Designing a nanobody against GroES

The target is the co-chaperonin GroES: MSDQATTLKIKPLGDRILVKREEEASTARGGIILPDTAKKKQDRAEVLALGTGKKDDKGQQLPFEVQVGNIVLIDKYSGQELTVEGEEYVIVQMSEVIAVLQ

The starting nanobody, numbered sequentially rather than by an antibody scheme: QVQLQESGGGSVQAGGSLTLSCAASGYTFSNHVMGWFRQAPGKENEGVAAITAKLGHTTYADSVKGRFTISRDNAKDTVYLRMNSLKPEDTAIYYCASLSQFTLEEEDVDYWGQGTQVTVSS

Predicted starting complex, target first:
Amino acid sequence: MSDQATTLKIKPLGDRILVKREEEASTARGGIILPDTAKKKQDRAEVLALGTGKKDDKGQQLPFEVQVGNIVLIDKYSGQELTVEGEEYVIVQMSEVIAVLQ
Amino acid sequence: QVQLQESGGGSVQAGGSLTLSCAASGYTFSNHVMGWFRQAPGKENEGVAAITAKLGHTTYADSVKGRFTISRDNAKDTVYLRMNSLKPEDTAIYYCASLSQFTLEEEDVDYWGQGTQVTVSS
């Protein structure tokens, strides 16, 4: 057992996935440094982990429509945000994913 | 067949720097999370750093934060580990790894490299 992993030890459940939003640059147009509270949330996110999955009414495993490493489009206000060691992540349900961009 | 080939290992004095490279082939490198693991003599394998496939988000073991930097070049199918301020306790065989998800967990490794020795002398 190792305590060396500093990544999120969050395993999404059901049809949830773990994503991380694309980060806006810290320098605003015109050279002004934006504080973190003024930065916009990005619509695009990278899929980092898939949940355990979900079953249909007949008990069959529903496949995820995304894979780790995909770029997805999600609503700016979708999902449960969380911060681990200063890094922000989002857990979203598959229904909250609007599109796979690649 | 997937191949991960490390290079750049060697011996260096404490406080020195080395950069490891890992060339990948046999799959679409740009779709995969990549990482570095290490195994010191008599110790368990440990995750060092990982980097996401597209946006390049990174995570590090606490023991190397601020000293090591993982990066990738998807046009060259290569992942790098720049190691600065090296300490004798960084002595280990370093392995490039392809991961199924963004973690530093050995259980999530799909493919391993052959390993490259890094030796840091005091």

Every structure and binding outcome here comes from prediction, not measurement.

The first mutant changes the binder with N31V, H57T and F102I. N31 in CDR1 grazes target V68 and G69, and H57 in CDR2 rests on target K20. F102 in CDR3 lies against target L48, their backbones joined by a hydrogen bond. Binding with these changes is predicted to worsen sharply. No reliable bound structure emerges, so the cause is unclear, and the starting design remains the parent.

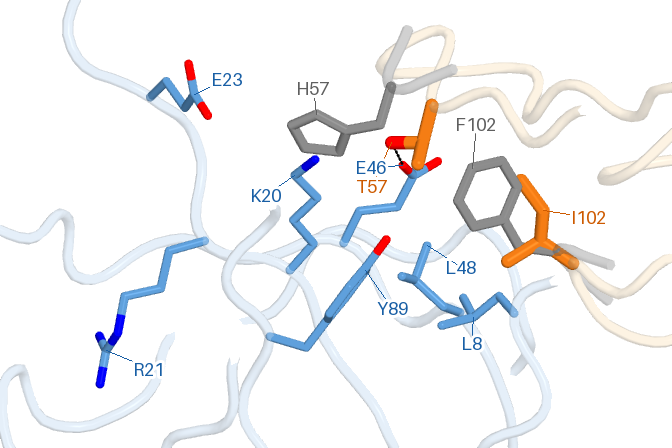
F102I and H57T near target K20, L48 and Y89, with old side chains gray, new ones orange and target residues blue. Only one of the repeated predictions is pictured each time, with dashes for its possible hydrogen bonds; only those that persist from model to model count as bonds in the text.

Next come S100T, F102W and T103S, all in CDR3. S100 brushes target V68, F102 sits on target L48, and T103 has no lasting partner. In the model, the changes render the binder stickier toward the target. W102 keeps the L48 contacts and reaches target Y89, adding packing and a hydrogen bond, while T100 and S103 touch the target only lightly. Elsewhere, binder H57 meets target E23, and binder E107 and D108 form salt bridges with target K9. The larger ring plausibly helps, though its effect is not isolated. This mutant becomes the parent.

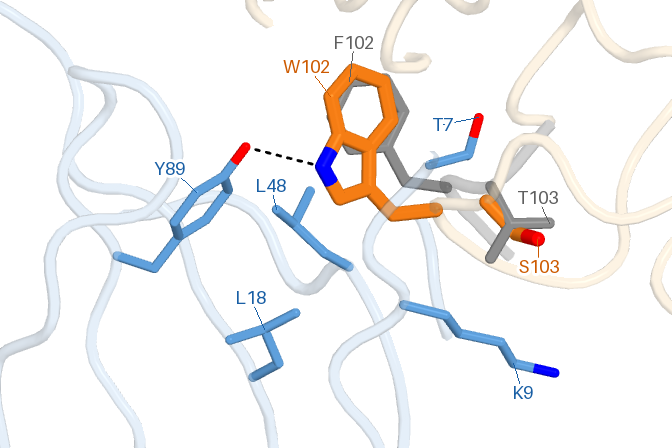
F102W and T103S beside target K9, L48 and Y89.

T52L is paired with S103R. Binder T52, in CDR2, hydrogen-bonds to target E46 and leans on target L48, while S103 skims target K9. Modeling suggests that the binder loses much of its affinity, and its placement becomes uncertain. Leucine lacks threonine's hydroxyl and arginine needs far more room than serine, so either could be responsible. The parent stays.

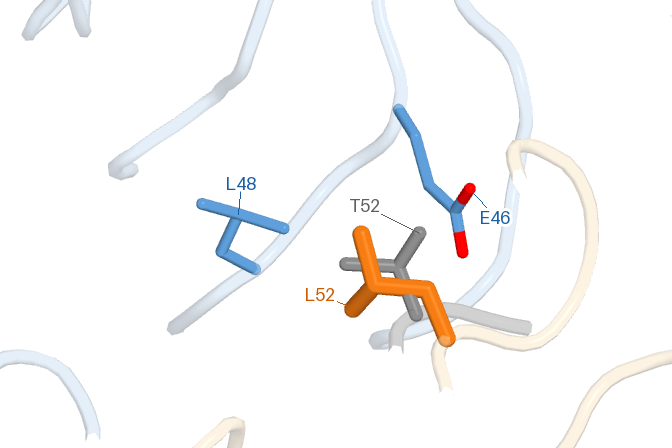
T52L with target E46 and L48.

The next mutant carries K54Y, S103W and E105N. Binder K54 lies against target E46 and I71, with hydrogen bonds from its backbone to E46 and to the backbone of target G69. S103 and E105 graze target K9, and E105 also target T7. Predicted binding worsens greatly. There is no dependable complex to inspect, but the bulky new rings may be hard to accommodate.

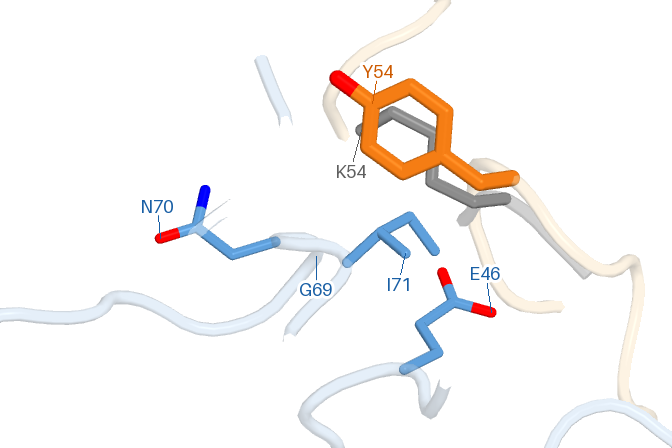
K54Y among target E46, G69, N70 and I71.

On the same parent, N31H, E105H and D108W alter light contacts (N31 with target V68 and G69, E105 with target T7 and K9) and the salt bridge from D108 to target K9. The changes render the modeled binder far less sticky. The histidines remain peripheral, W108 settles on target K11, and binder H57 leaves target E23. Removing acidic side chains beside the target's lysines is a likely cost.

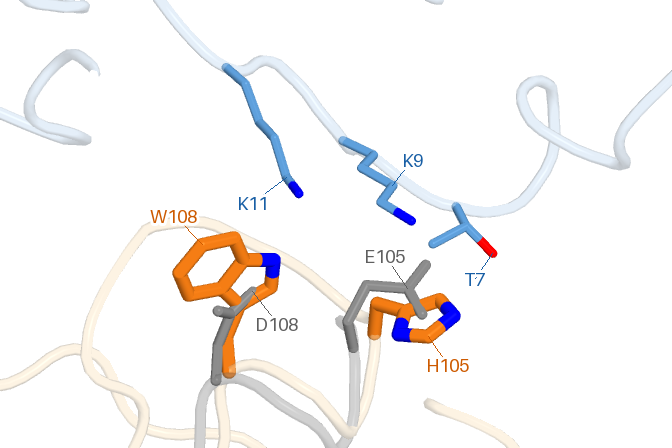
E105H and D108W near target T7, K9 and K11.

H57D and W102I each replace a ring. Binder H57 rests on target K20 and E23, and W102 packs and hydrogen-bonds with target L48 and Y89. Modeling suggests a large loss of affinity, with no convincing bound arrangement. Aspartate might be repelled by target E23, and isoleucine may be too short to span L48 and Y89. Neither change is kept.

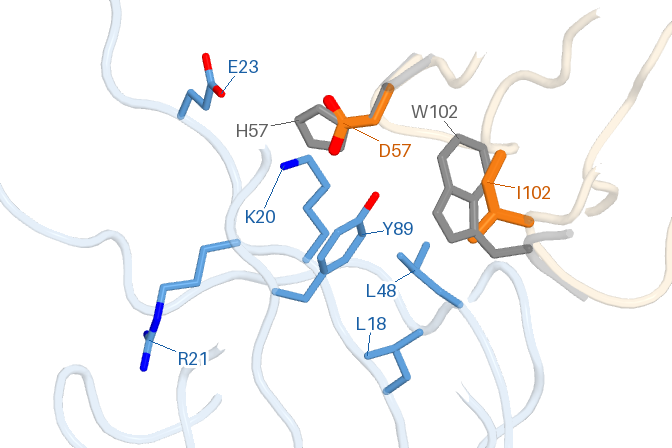
H57D and W102I, overlaid on the parent's pose, with target K20, E23, L48 and Y89.

T52H, A53N and K54R rewrite a stretch of CDR2 in which each residue hydrogen-bonds to target E46, T52 through its side chain and the others through their backbones. Binding is expected to worsen severely. The binder cannot be placed with confidence, perhaps because larger side chains disturb the loop shape that cradles the target's carboxylate.

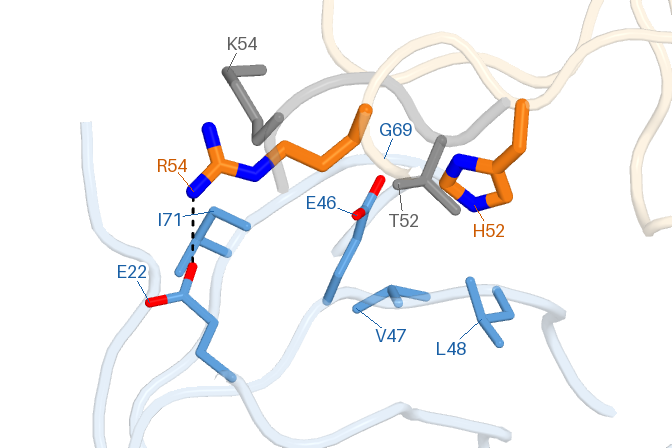
K54R and T52H around target E46, L48, G69 and I71.

Another mutant of the same parent combines T52F, L55P and L104K. T52 contacts target E46 and L48, and L104 lies on target T7. L55 nestles among target E22, E46 and I71, its backbone bonded to E46. In the prediction, these changes leave the binder much less sticky, without a trustworthy pose. Proline has no backbone NH to donate, which makes it a suspect, although the other changes could also hurt.

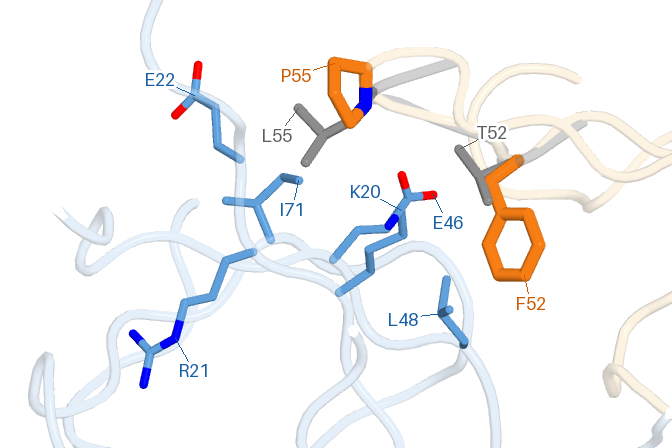
T52F and L55P, overlaid on the parent's pose, with target E22, E46, L48 and I71.

L55P now appears with H57Y and W102T. In the parent, L55 touches target E22, E46 and I71, H57 covers target K20 and E23, and W102 spans target L48 and Y89. Modeling suggests that affinity falls steeply, and no clear complex forms. With both a proline in CDR2 and a ring removed from CDR3, this says little about tyrosine at binder position 57.

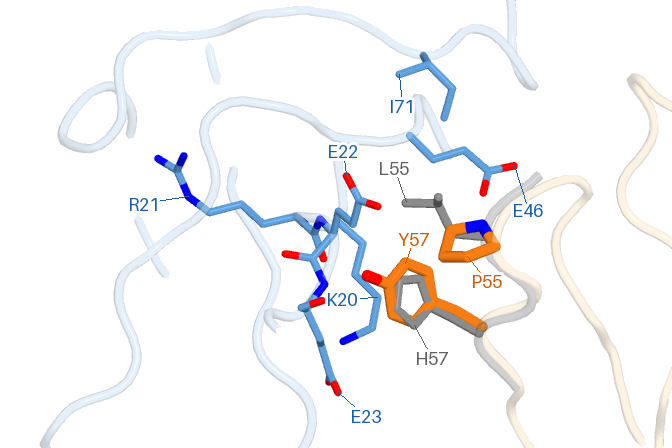
H57Y and L55P, overlaid on the parent's pose, with target K20, E23, E46 and I71.

W102F restores the original phenylalanine, together with E107G. W102 engages target L48 and Y89, and E107 pairs with target K9. Computed binding worsens. F102 holds on to L48 and touches target L8, but no longer reaches Y89. G107 finds no partner, and binder D108 also loses its bridge to target K9. The smaller ring, the lost charge pairs or both may explain the drop.

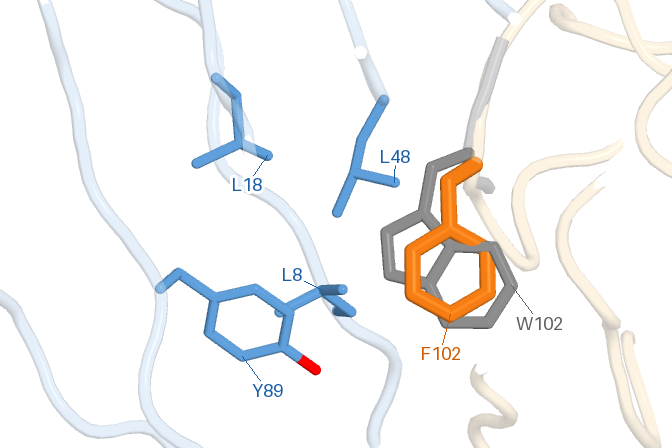
W102F beside target L8, L18, L48 and Y89.

A53L and K54S change binder residues whose backbones bond to target E46, with K54 also contacting target G69 and I71. The pair renders the binder less sticky in the model. S54 retains the packing and the G69 bond, but neither backbone now bonds to E46. Binder T52 shifts from target L48 toward E46, and binder H57 leaves target E23, suggesting a less well seated loop. The parent is unchanged.

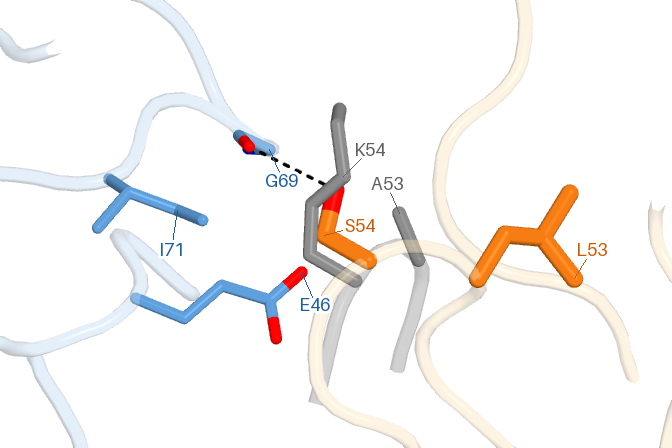
K54S and A53L with target E46, G69 and I71.

H57F and T59W come next in CDR2. H57 lies over target K20 and E23, while T59 makes no consistent contact in this parent. Modeling suggests that the binder gains affinity. F57 keeps the same partners, and W59 lies along target T6, T7 and L8 and hydrogen-bonds to target E85. Binder W102 now touches target L8, and binder L104 pairs backbones with it. The added contact seems to outweigh the lost salt bridges from binder K65 to target E85 and binder D108 to target K9. Both changes pass into the new parent.

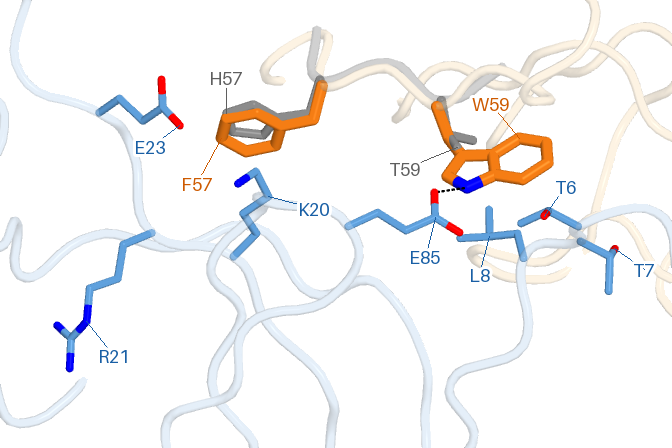
H57F and T59W with target T6, T7, L8, K20, E23 and E85.

G56R and W59Y follow. G56 only brushes target E46, whereas W59 contacts target T6 to L8 and E85. Predicted binding holds about level. R56 stays marginal, and Y59 packs against target L8 and E85 while still hydrogen-bonding to E85. Binder D108 regains target K9, but binder D62 sits near the like-charged target E85. Tyrosine appears a workable substitute here, though the parent is retained.

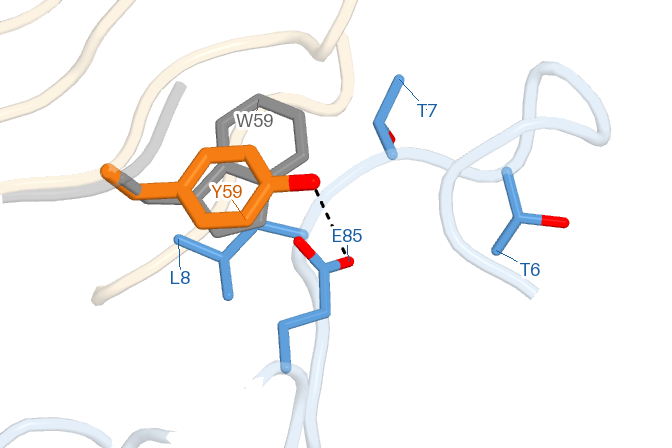
W59Y beside target T6, T7, L8 and E85.

The next mutant has K54N, W59Q and S103F. K54 engages target E46, G69 and I71, W59 covers target T6 to L8 and bonds to target E85, and S103 grazes target L8. These changes make the modeled binder far less sticky. F103 touches target L8, K9, I10, L18 and A49, and N54 keeps its hydrogen bonds, but Q59 hardly reaches the target. The bonds from binder W102 to target Y89 and binder L104 to target L8 disappear. The new packing apparently cannot repay those losses.

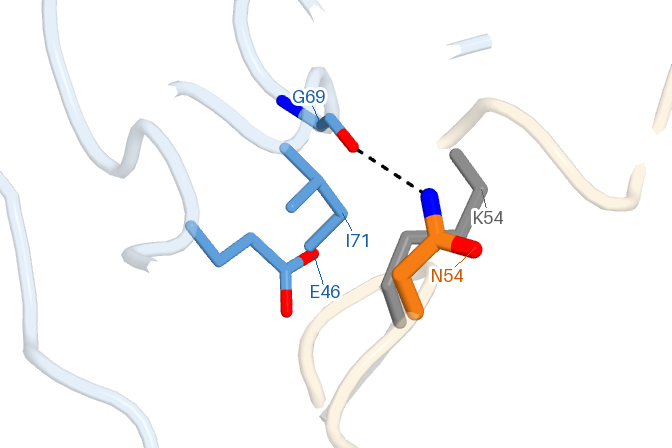
K54N with target E46, G69 and I71.

L55K and S103D introduce charges where L55 sits among target E22, E46 and I71 and S103 skims target L8. Modeling suggests a major loss of affinity. Salt bridges do form, from K55 to target E22 and from D103 to target K11. However, binder F57 comes off target E23, W102 stops packing against target Y89, and L104 loses its backbone bond to target L8. The charge pairs may come at the expense of the surrounding fit.

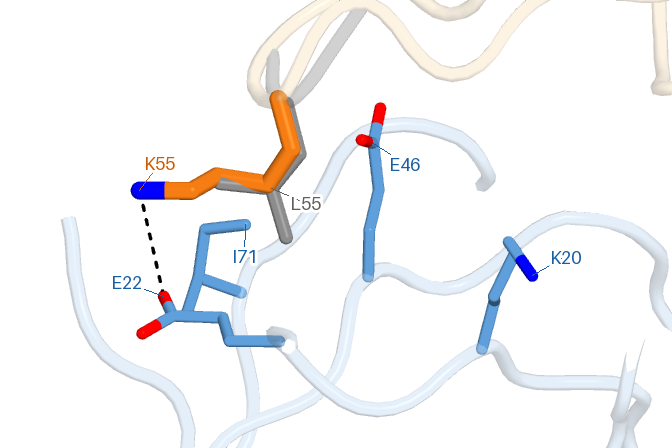
L55K among target K20, E22, E46 and I71.

T52N and K54Q are tried on the same parent. T52 bonds to target E46 and leans on target L48, and K54 contacts target E46, G69 and I71. Binding is predicted to worsen greatly. The hydrogen bonds to E46 survive, but N52 misses L48, Q54 drops the G69 bond, and binder L55 and F57 lose target I71 and E23, respectively. Satisfying E46 alone appears insufficient.

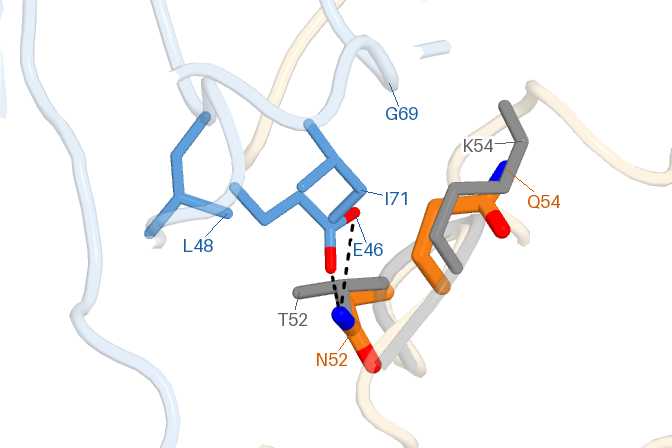
K54Q and T52N with target E46, L48, G69 and I71.

Q101E and W102Y alter neighbors in CDR3. Q101 rests on target A49, and W102 lies against target L8, L48 and Y89, hydrogen-bonding to L48 and Y89. In the model, the changes render the binder stickier. E101 keeps A49 and forms salt bridges with target K9 and K11, and binder D108 pairs with K9 again. Y102 preserves the packing and the L48 backbone bond, but not the bond to Y89. Better charge matching is a plausible reason, though the changes are not tested separately. Both are kept.

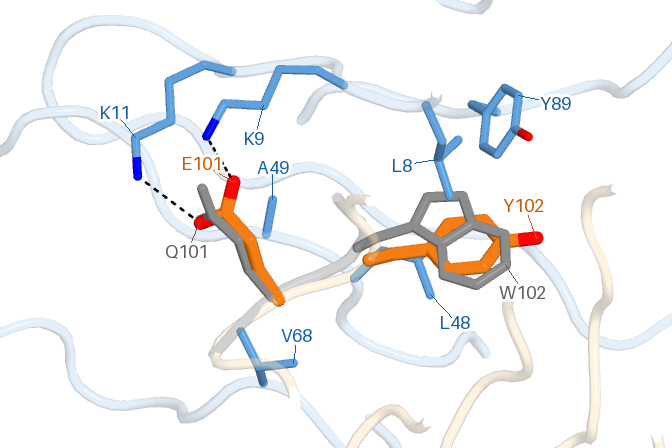
W102Y and Q101E with target L8, K9, K11, L48, A49 and Y89.

That mutant is the best design overall, predicted to bind far better than the start and with a confidently modeled interface. It carries H57F, T59W, S100T, Q101E, F102Y and T103S: QVQLQESGGGSVQAGGSLTLSCAASGYTFSNHVMGWFRQAPGKENEGVAAITAKLGFTWYADSVKGRFTISRDNAKDTVYLRMNSLKPEDTAIYYCASLTEYSLEEEDVDYWGQGTQVTVSS

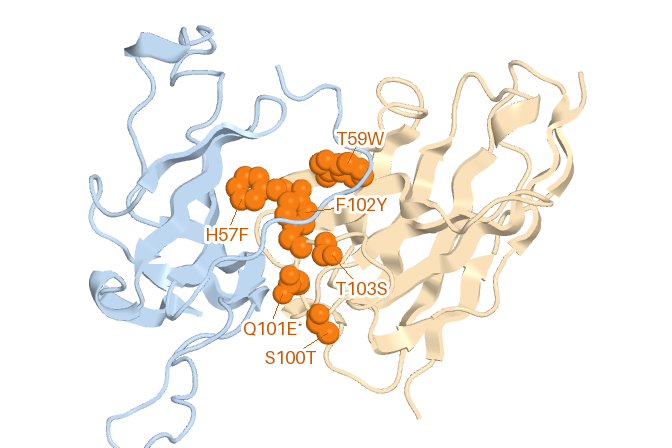
The final complex, with the target pale blue, the binder pale orange and side chains that differ from the start as orange spheres.

Against GroES, the predictions favor keeping binder T52, A53, K54 and L55, which hydrogen-bond to target E46 and pack against target L48 and I71. Every mutant that alters this stretch fares worse, although each carries more than one change.

They also favor aromatic side chains around that core: phenylalanine at binder position 57 over target K20 and E23, tryptophan or perhaps tyrosine at 59 between target L8 and E85, and tyrosine or tryptophan at 102 across target L8, L48 and Y89. Backbone bonds from binder 102 to target L48 and binder 104 to target L8 secure CDR3, while acidic residues at binder 101 and 108 complement the target's K9 and K11 patch.

The predictions argue against bulk at binder position 52, proline at 55, nonaromatic residues at 102, large or charged replacements for serine at 103, and stripping acidic residues from CDR3. In these models, an extra salt bridge or hydrophobic contact tends to pay only when the core hydrogen bonds and packing survive.